The target was a DNA-binding transcriptional regulator of the HxlR family, from Bacteroidota, or possibly one domain of it: MHLIHSEKCGVRRAMMLIGSKWKMVLIGCLKDGMQRYGELKRSIPDISEKMLIQELKDLVEAGLVEKTSYPEVPPRVEYRLTEKGQKAIPVWEMVERFGCDYL

The starting binder was a nanobody, numbered here sequentially rather than by an antibody scheme: EVQLVESGGGLVQTGGSLRLSCTASGSLSDVNVMGWYRQVPGTQYELVAGINDGDRIKYEDSVKGRFTISRDNAKNTLYLQMNSLKPEDTGMYYCAGNFEGEDETSWGQGTQVTVSS

Here is the predicted structure of the unmutated complex.
Amino acid sequence: MHLIHSEKCGVRRAMMLIGSKWKMVLIGCLKDGMQRYGELKRSIPDISEKMLIQELKDLVEAGLVEKTSYPEVPPRVEYRLTEKGQKAIPVWEMVERFGCDYL
Amino acid sequence: EVQLVESGGGLVQTGGSLRLSCTASGSLSDVNVMGWYRQVPGTQYELVAGINDGDRIKYEDSVKGRFTISRDNAKNTLYLQMNSLKPEDTGMYYCAGNFEGEDETSWGQGTQVTVSS
């Protein structure tokens, strides 16, 4: 029996963090830099607002996305990949290629 | 859209105190960042005091030690306690914030603070 069938399996560990319908899409939206909430929503017009909020919270809790709040003029919020989250970009590229090339 | 309504402004003598209140139509537990901003007519807005969802607070240098920002999530209200007021504090005070699910900042209508000598 290989690691695929255990809690220590790398695939299972990765999918626990990024294995939702929207998390890899959001990582893709953030791969080239910071985004605001409205920019993310416009990039994914078919995600519900409730789902977008929850997916972002999950990614922040997982340490893959950083949410920064600025009490500037005007007050605003920015989302970006953390150093850990940036390590998922090559995974995103392979997932996108598989989807585009074979599905 | 979250609506913000300020109150508590008025005329006060130098050295006096005022407490501004800002009541939100949405829950303050859903706020990402809020603050108090002021404008003297013909000038840019400036931050007076801000608070984020981690309770990190920022004050403009000229108000540090005199003003205190706070919030009461049960009442959906943001406060600004203004002590030791100076004529230079005169201006229109606005409550503003960015809430979960909002792209744009929500602004209140403003409340006038006038400090006389």
């Amino acid at each position: 029996m290989h690691l695929i069938h255990s809690e220590k399996c790398g695939v299972r560990r990765a999918m626990m963090l990024i294995g939702s319908k929207w998390k890899m899409v959001l990582i893709g939206c953030l791969k080239d830099g910071m985004q605001r909430y409205g920019e993310l929503k416009r990039s994914i017009p078919d995600i519900s607002e409730k789902m977008l909020i929850q997916e972002l919270k999950d990614l922040v809790e997982a340490g893959l996305v950083e949410k920064t709040s600025y009490p500037e003029v005007p007050p605003r919020v920015e989302y970006r990949l953390t150093e850990k989250g940036q390590k998922a970009i090559p995974v995103w590229e392979m997932v996108e290629r598989f989807g585009c090339d074979y599905l | 859209e979250v609506q913000l309504v300020e109150s508590g402004g008025g005329l006060v003598q130098t050295g006096g105190s005022l407490r501004l209140s800002c009541t939100a139509s949405g829950s303050l537990s859903d706020v990402n960042v809020m603050g108090w901003y002021r404008q003297v007519p013909g000038t840019q807005y400036e931050l007076v005091a801000g608070i984020n969802d981690g309770d990190r607070i920022k004050y403009e240098d000229s108000v540090k030690g005199r003003f205190t920002i706070s919030r009461d999530n049960a009442k959906n209200t943001l406060y600004l306690q203004m002590n030791s007021l100076k004529p230079e504090d005169t201006g229109m005070y606005y409550c503003a914030g960015n809430f979960e699910g909002e792209d744009e900042t929500s602004w209140g209508q403003g409340t006038q603070v006038t400090v006389s000598s």

The target's site had a loop from Pro71 to Pro75, flanking strands carrying Lys67, Ser69, Val77 and Tyr79, and a helical patch including Tyr37, Lys41, Arg42 and Ile53. The nanobody met it with all three CDR loops and part of its framework. Every structure and binding effect we'll discuss was computed, not measured. Each design was compared with the baseline, the best design up to that point.

## Design 1: CDR3

We began with N98Y, G101F and D103E. The binder's Asn98 and Gly101 only grazed the target, while Asp103 hydrogen-bonded to the target's Arg36 and Gly38 and formed a salt bridge with Arg42. The predicted call: enhanced binding, so all three edits entered the baseline.

Tyr98 now lay against the target's Pro75, Arg76 and Val77, and Phe101 against its Tyr37 and Ile53. Glu103 gave up the hydrogen bonds but reached both Lys41 and Arg42, and the binder's Glu100 gained a salt bridge to the target's Lys67. The rings probably covered exposed nonpolar surface, though no edit could be credited alone.

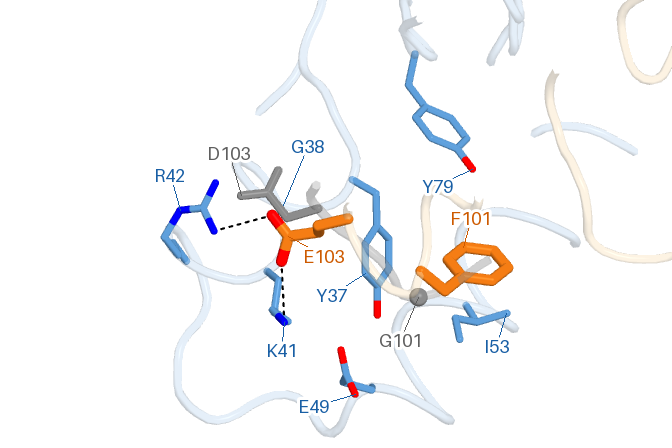
D103E and G101F, with old side chains gray, new ones orange, and target residues including Tyr37, Lys41, Arg42 and Ile53 blue. In every panel, a dashed line is a polar contact in that particular model; only those that persist from model to model count as bonds in the text.

## Design 2: all three CDRs

Next came V33L, G50N and Y98L. Val33 rested on the target's Ser69, Tyr70, Pro71 and Pro75, Gly50 brushed Pro71, and Tyr98 covered Pro75 through Val77. With these edits, binding was likely to be far poorer, and the baseline stayed.

No reliable bound structure emerged. Leucine may have been a poor substitute for the flat ring, or the larger residues at 33 and 50 may have crowded the target's loop.

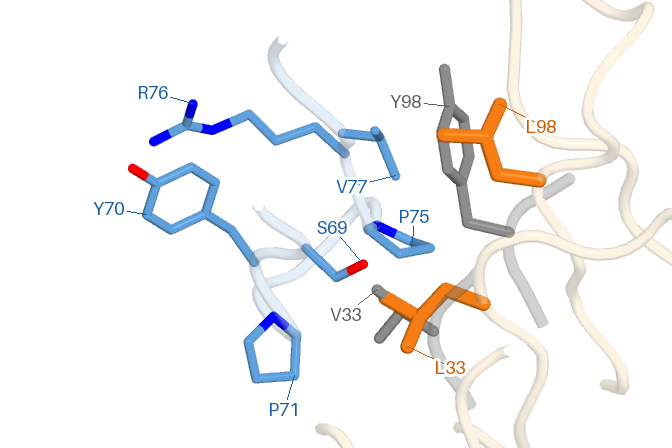
V33L and Y98L with the target's Ser69 to Pro71 and Pro75 to Val77.

## Design 3: positions 101 and 103

F101G and E103A removed the ring lying on the target's Tyr37 and Ile53 and the acid paired with its Lys41 and Arg42. The predicted outcome for engagement was a large loss, and neither edit was kept.

The binder could not be placed with confidence. Gly101 had been workable at the start, alongside an acid at 103, so giving up ring and charge together may have been too much.

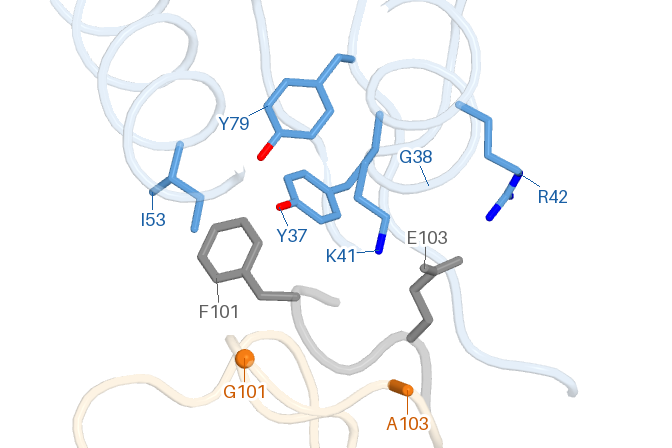
F101G and E103A laid onto the baseline's pose, near the target's Tyr37, Lys41, Arg42 and Ile53.

## Design 4: CDR2

Now consider N52T and R56K. Asn52 touched the target's Ser69 and hydrogen-bonded to its backbone, while Arg56 had no lasting contact. The prediction was stronger binding, and both edits were carried forward.

Thr52 lost the hydrogen bond but nestled against Ser69 and Pro71, and Lys56 just reached the target's Tyr70. Threonine's methyl group may have suited the proline, but the edits weren't separated, and a few contacts elsewhere disappeared.

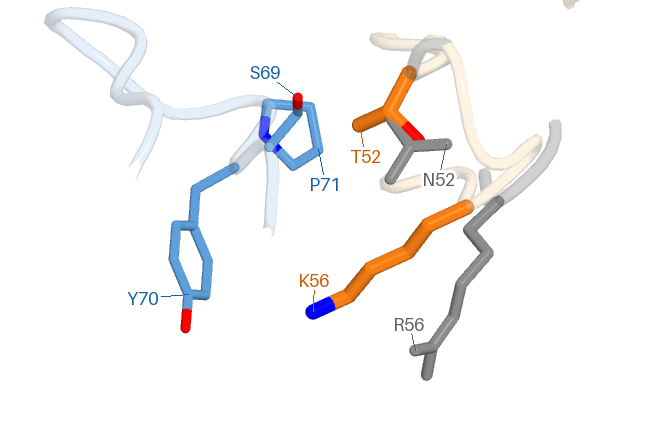
N52T and R56K beside the target's Ser69, Tyr70 and Pro71.

## Design 5: position 55

D55G removed an aspartate that had no regular partner on the target. With this edit, binding was expected to be comparable, and the baseline was unchanged.

Glycine found no partner either, suggesting that this side chain mattered little to the interface.

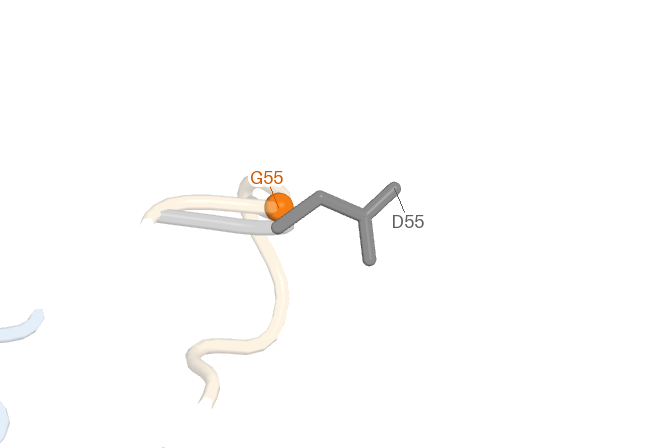
D55G, with no target residue near enough to draw.

## Design 6: positions 53 and 98

Here the edits were D53S and Y98R. Asp53 made a salt bridge with the target's Lys67 and a hydrogen bond to Ser69, and Tyr98 sat on Pro75 and Val77. The computed result was a steep loss, so both were dropped.

There was no trustworthy complex to inspect. Serine could not supply the negative charge, and arginine brought a positive one to a nonpolar patch beside the target's Arg76. Either might have been responsible.

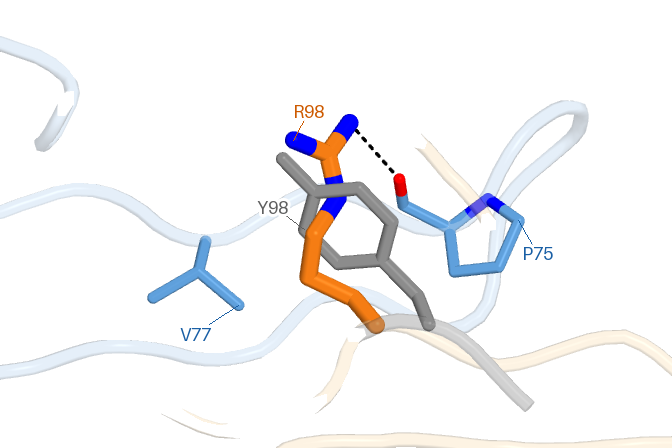
Y98R with the target's Pro75 and Val77.

## Design 7: position 53

D53Y, on its own, replaced the acid that held the target's Lys67 and Ser69. The predicted call: sharply reduced binding, leaving the baseline in place.

The model found no convincing pose. Like serine, tyrosine offered a hydroxyl but no charge, which pointed to a need for the salt bridge, although the ring's bulk could also have hurt.

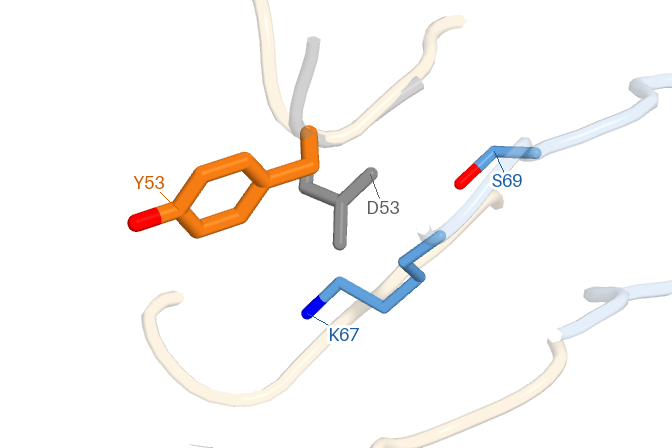
D53Y beside the target's Lys67 and Ser69.

## Design 8: position 100

E100A trimmed a glutamate that paired with the target's Lys67, hydrogen-bonded to Tyr79, and lay along Val77 and Tyr79. Binding was likely to be much weaker, and the edit was set aside.

No dependable pose remained. Alanine had neither the charge nor the reach, so it presumably gave up all those interactions at once.

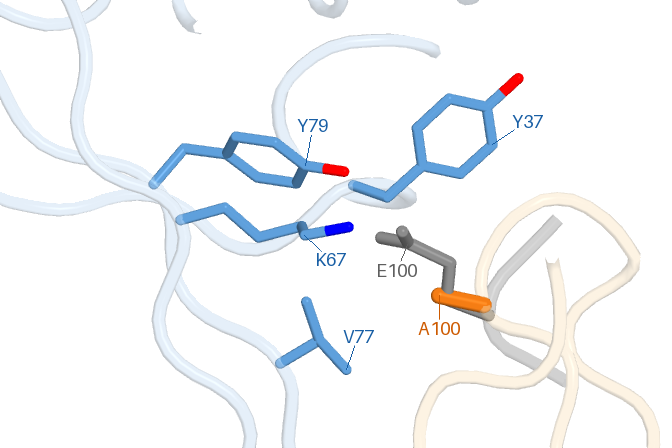
E100A with the target's Tyr37, Lys67, Val77 and Tyr79.

## Design 9: position 100 again

E100Y put a ring in place of that same glutamate, among the target's Lys67, Val77 and Tyr79. The modelled effect on engagement was a large loss, and Glu100 stayed.

Again the bound structure was uncertain. With both a small and a large neutral residue faring badly, the carboxylate was probably what mattered.

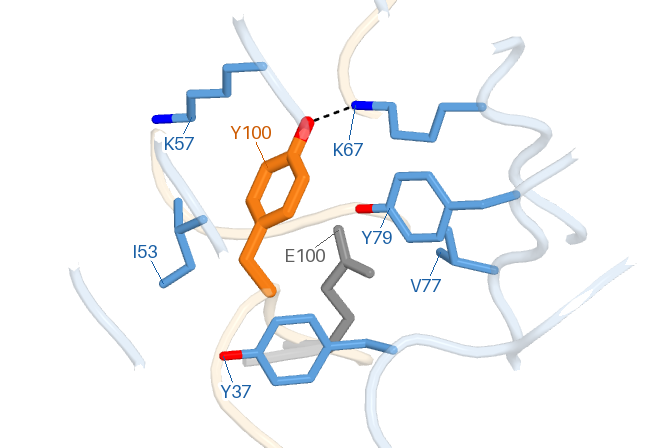
E100Y among target residues including Lys57, Lys67, Val77 and Tyr79.

## Design 10: position 51

I51Q changed an isoleucine that only skimmed the target's Pro71. The prediction was enhanced binding, and this became the baseline.

Gln51 itself made no stable contact. Elsewhere, the binder's Lys58 gained a salt bridge to the target's Glu72, and Tyr98 regained its contact with Arg76. The effect may have been indirect, through the way CDR2 sat.

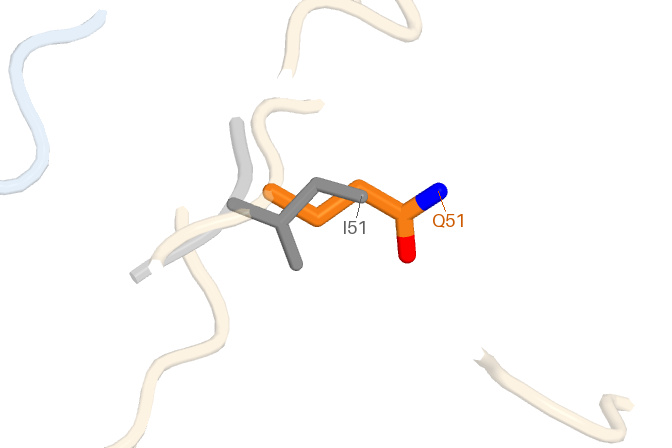
I51Q, with no target residue within drawing distance.

## Design 11: three acids

We then had D53Y, E100D and E103Y. Asp53 and Glu100 both paired with the target's Lys67, while Glu103 touched Gly38 and paired with Arg42. Binding was expected to be far poorer, and none was retained.

No credible complex formed in the model. D53Y alone had already done as much, so we learned little about the other two edits.

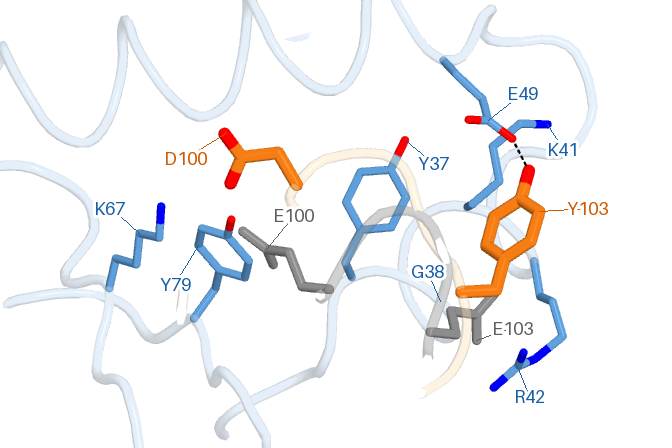
E103Y and E100D near the target's Lys41, Arg42, Lys67 and Tyr79.

## Design 12: CDR1 and CDR3

V33Y, F101V and T105F altered three packing residues. Val33 met the target's Ser69, Pro71 and Pro75, Phe101 met its Tyr37 and Ile53, and Thr105 met Pro75. The predicted outcome was a heavy loss, and the baseline held.

The binder had no well-defined placement. Two new rings may have crowded the proline loop, while valine probably covered less of the helical patch.

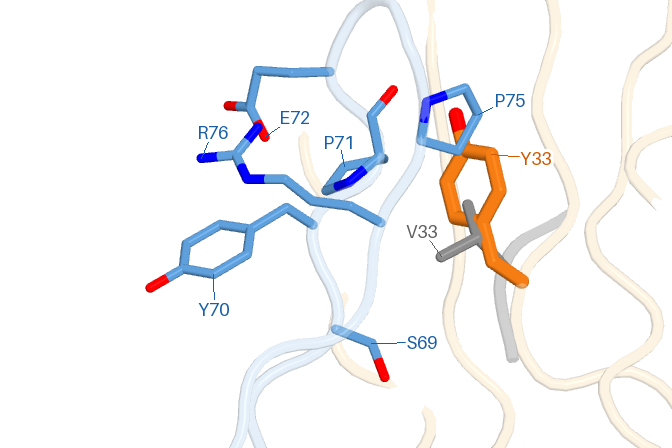
V33Y laid onto the baseline's pose, beside the target's Ser69 to Glu72, Pro75 and Arg76.

## Design 13: CDR2 and CDR3

The next edits were G50Y, D53Y and E103L. Gly50 lay just within reach of the target's Pro71, Asp53 held Lys67 and Ser69, and Glu103 met Gly38 and Arg42. The predicted call: greatly reduced binding, with nothing carried forward.

The pose was unresolved. Leucine could not pair with Arg42, but D53Y was again a sufficient explanation.

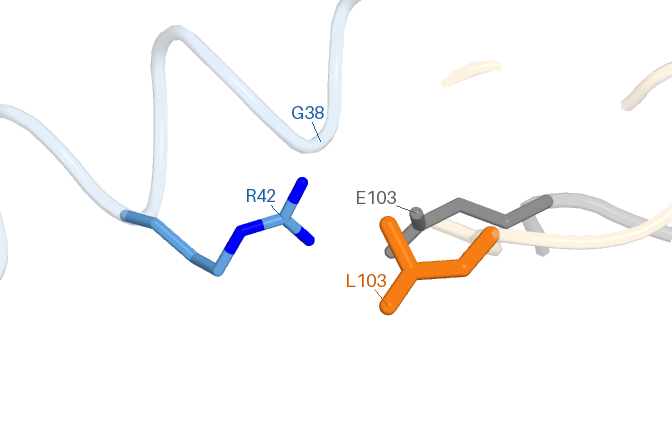
E103L beside the target's Gly38 and Arg42.

## Design 14: CDR1 and CDR2

N32S and V33I came together with D55G. Asn32 leaned on the target's Val77, Val33 on Ser69, Pro71 and Pro75, and Asp55 had no steady partner. With these edits, binding was likely to be better, and all three joined the baseline.

Ile33 kept valine's partners, Ser32 hardly touched Val77, and Gly55 stayed clear. Glu100 gained contact with the target's Tyr37, while Asp53 lost its hydrogen bond to Ser69. Since D55G had been neutral earlier, the gain probably came from CDR1, perhaps from isoleucine adding a carbon while keeping valine's branching.

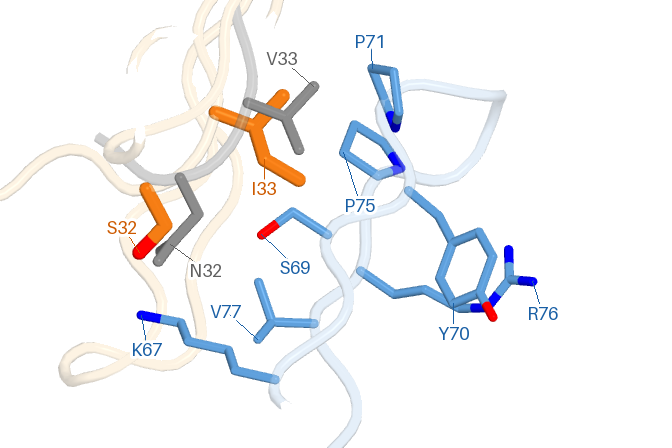
V33I and N32S near the target's Ser69, Pro71, Pro75 and Val77.

## Design 15: position 51 again

Q51I swapped a glutamine with no persistent target contact back to isoleucine. The computed outcome for engagement was a loss, so Gln51 stayed.

Ile51 made no lasting contact either. The binder's Lys58 let go of the target's Glu72, and the binder's Tyr37 lost a hydrogen bond to the backbone of the target's Pro71, although Ile33 and Thr52 gained some packing. This mirrored design 10 and supported an indirect role.

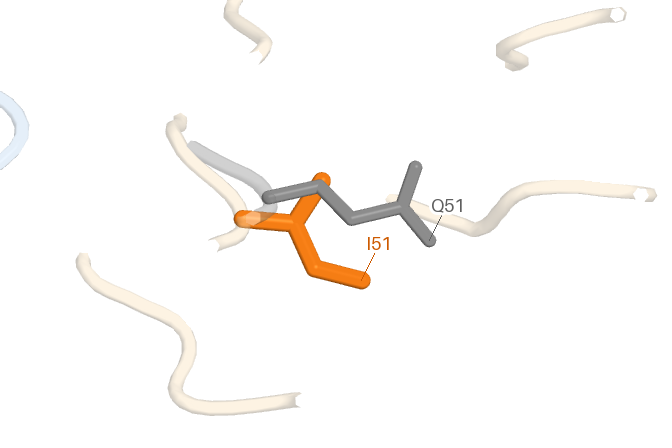
Q51I, with no target residue close enough to show.

## Design 16: position 99

F99W enlarged a CDR3 ring that had no consistent contact with the target. The predicted call: stronger binding, and the edit entered the baseline.

Trp99 also stayed off the target, though Asp53 recovered its hydrogen bond to the target's Ser69. Tryptophan may have steadied CDR3, but the contacts didn't really explain the gain.

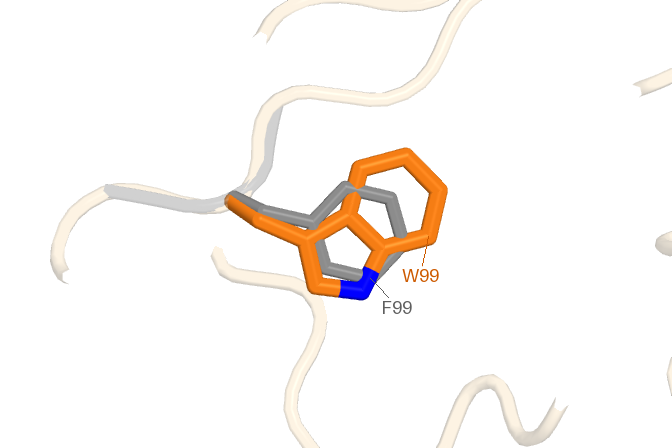
F99W, with no target residue nearby to draw.

## Design 17: positions 100 and 101

E100D and F101E changed two neighbors. Glu100 engaged the target's Tyr37, Lys67, Val77 and Tyr79, and Phe101 covered its Tyr37 and Ile53. Binding was expected to be much poorer, and the baseline stood.

No reliable pose was found. Aspartate may have been too short for those partners, or glutamate unwelcome on a nonpolar patch near the target's Glu49.

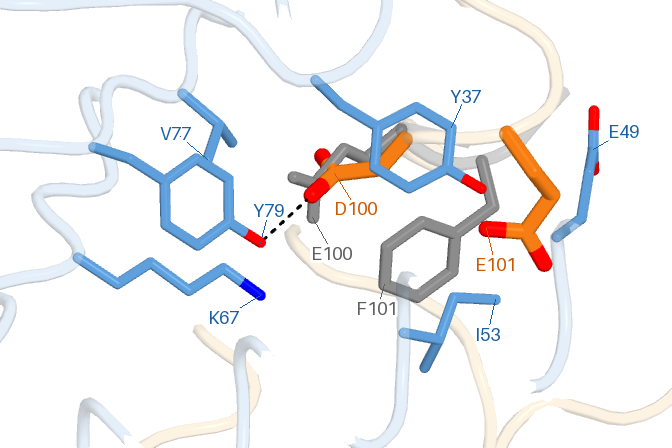
E100D and F101E with the target's Tyr37, Glu49, Ile53, Lys67, Val77 and Tyr79.

## What the predictions favored

The overall best was design 16, with a confidently modelled interface and far better predicted binding than the start. It carried N32S, V33I, I51Q, N52T, R56K, D55G, N98Y, F99W, G101F and D103E: EVQLVESGGGLVQTGGSLRLSCTASGSLSDVSIMGWYRQVPGTQYELVAGQTDGGKIKYEDSVKGRFTISRDNAKNTLYLQMNSLKPEDTGMYYCAGYWEFEEETSWGQGTQVTVSS

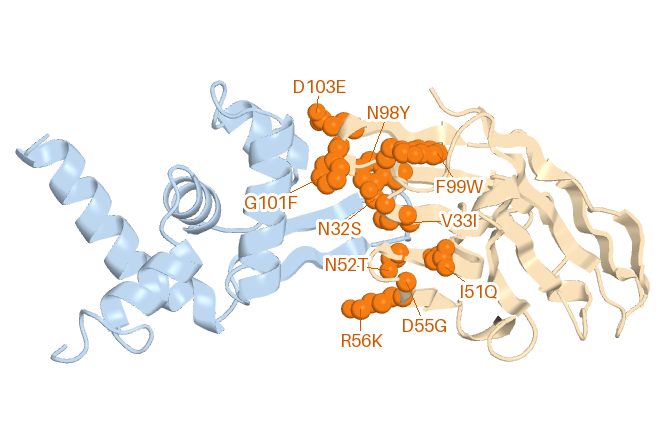
The whole final complex, with the target pale blue, the binder pale orange, and side chains that differ from the start as orange spheres.

So what did this target want? The predictions most clearly favored two binder acids, Asp53 and Glu100, around the target's Lys67, with a third at 103 facing Lys41 and Arg42. They also favored rings at 98, over the target's Pro75 to Val77, and at 101, over its Tyr37 and Ile53, although 98, 101 and 103 were never edited singly.

Against the target's proline loop, the preferred residues were the compact, branched Ile33 and Thr52, supported by the binder's framework Tyr37, Tyr45 and Leu47, and by Lys58 pairing with the target's Glu72. Gln51 and Trp99 were favored without steady target contacts of their own.

Above all, the predictions argued against neutral replacements for the acids at 53 and 100. More tentatively, they discouraged removing the rings at 98 and 101 or the charge at 103, and forcing bulky side chains against the proline loop.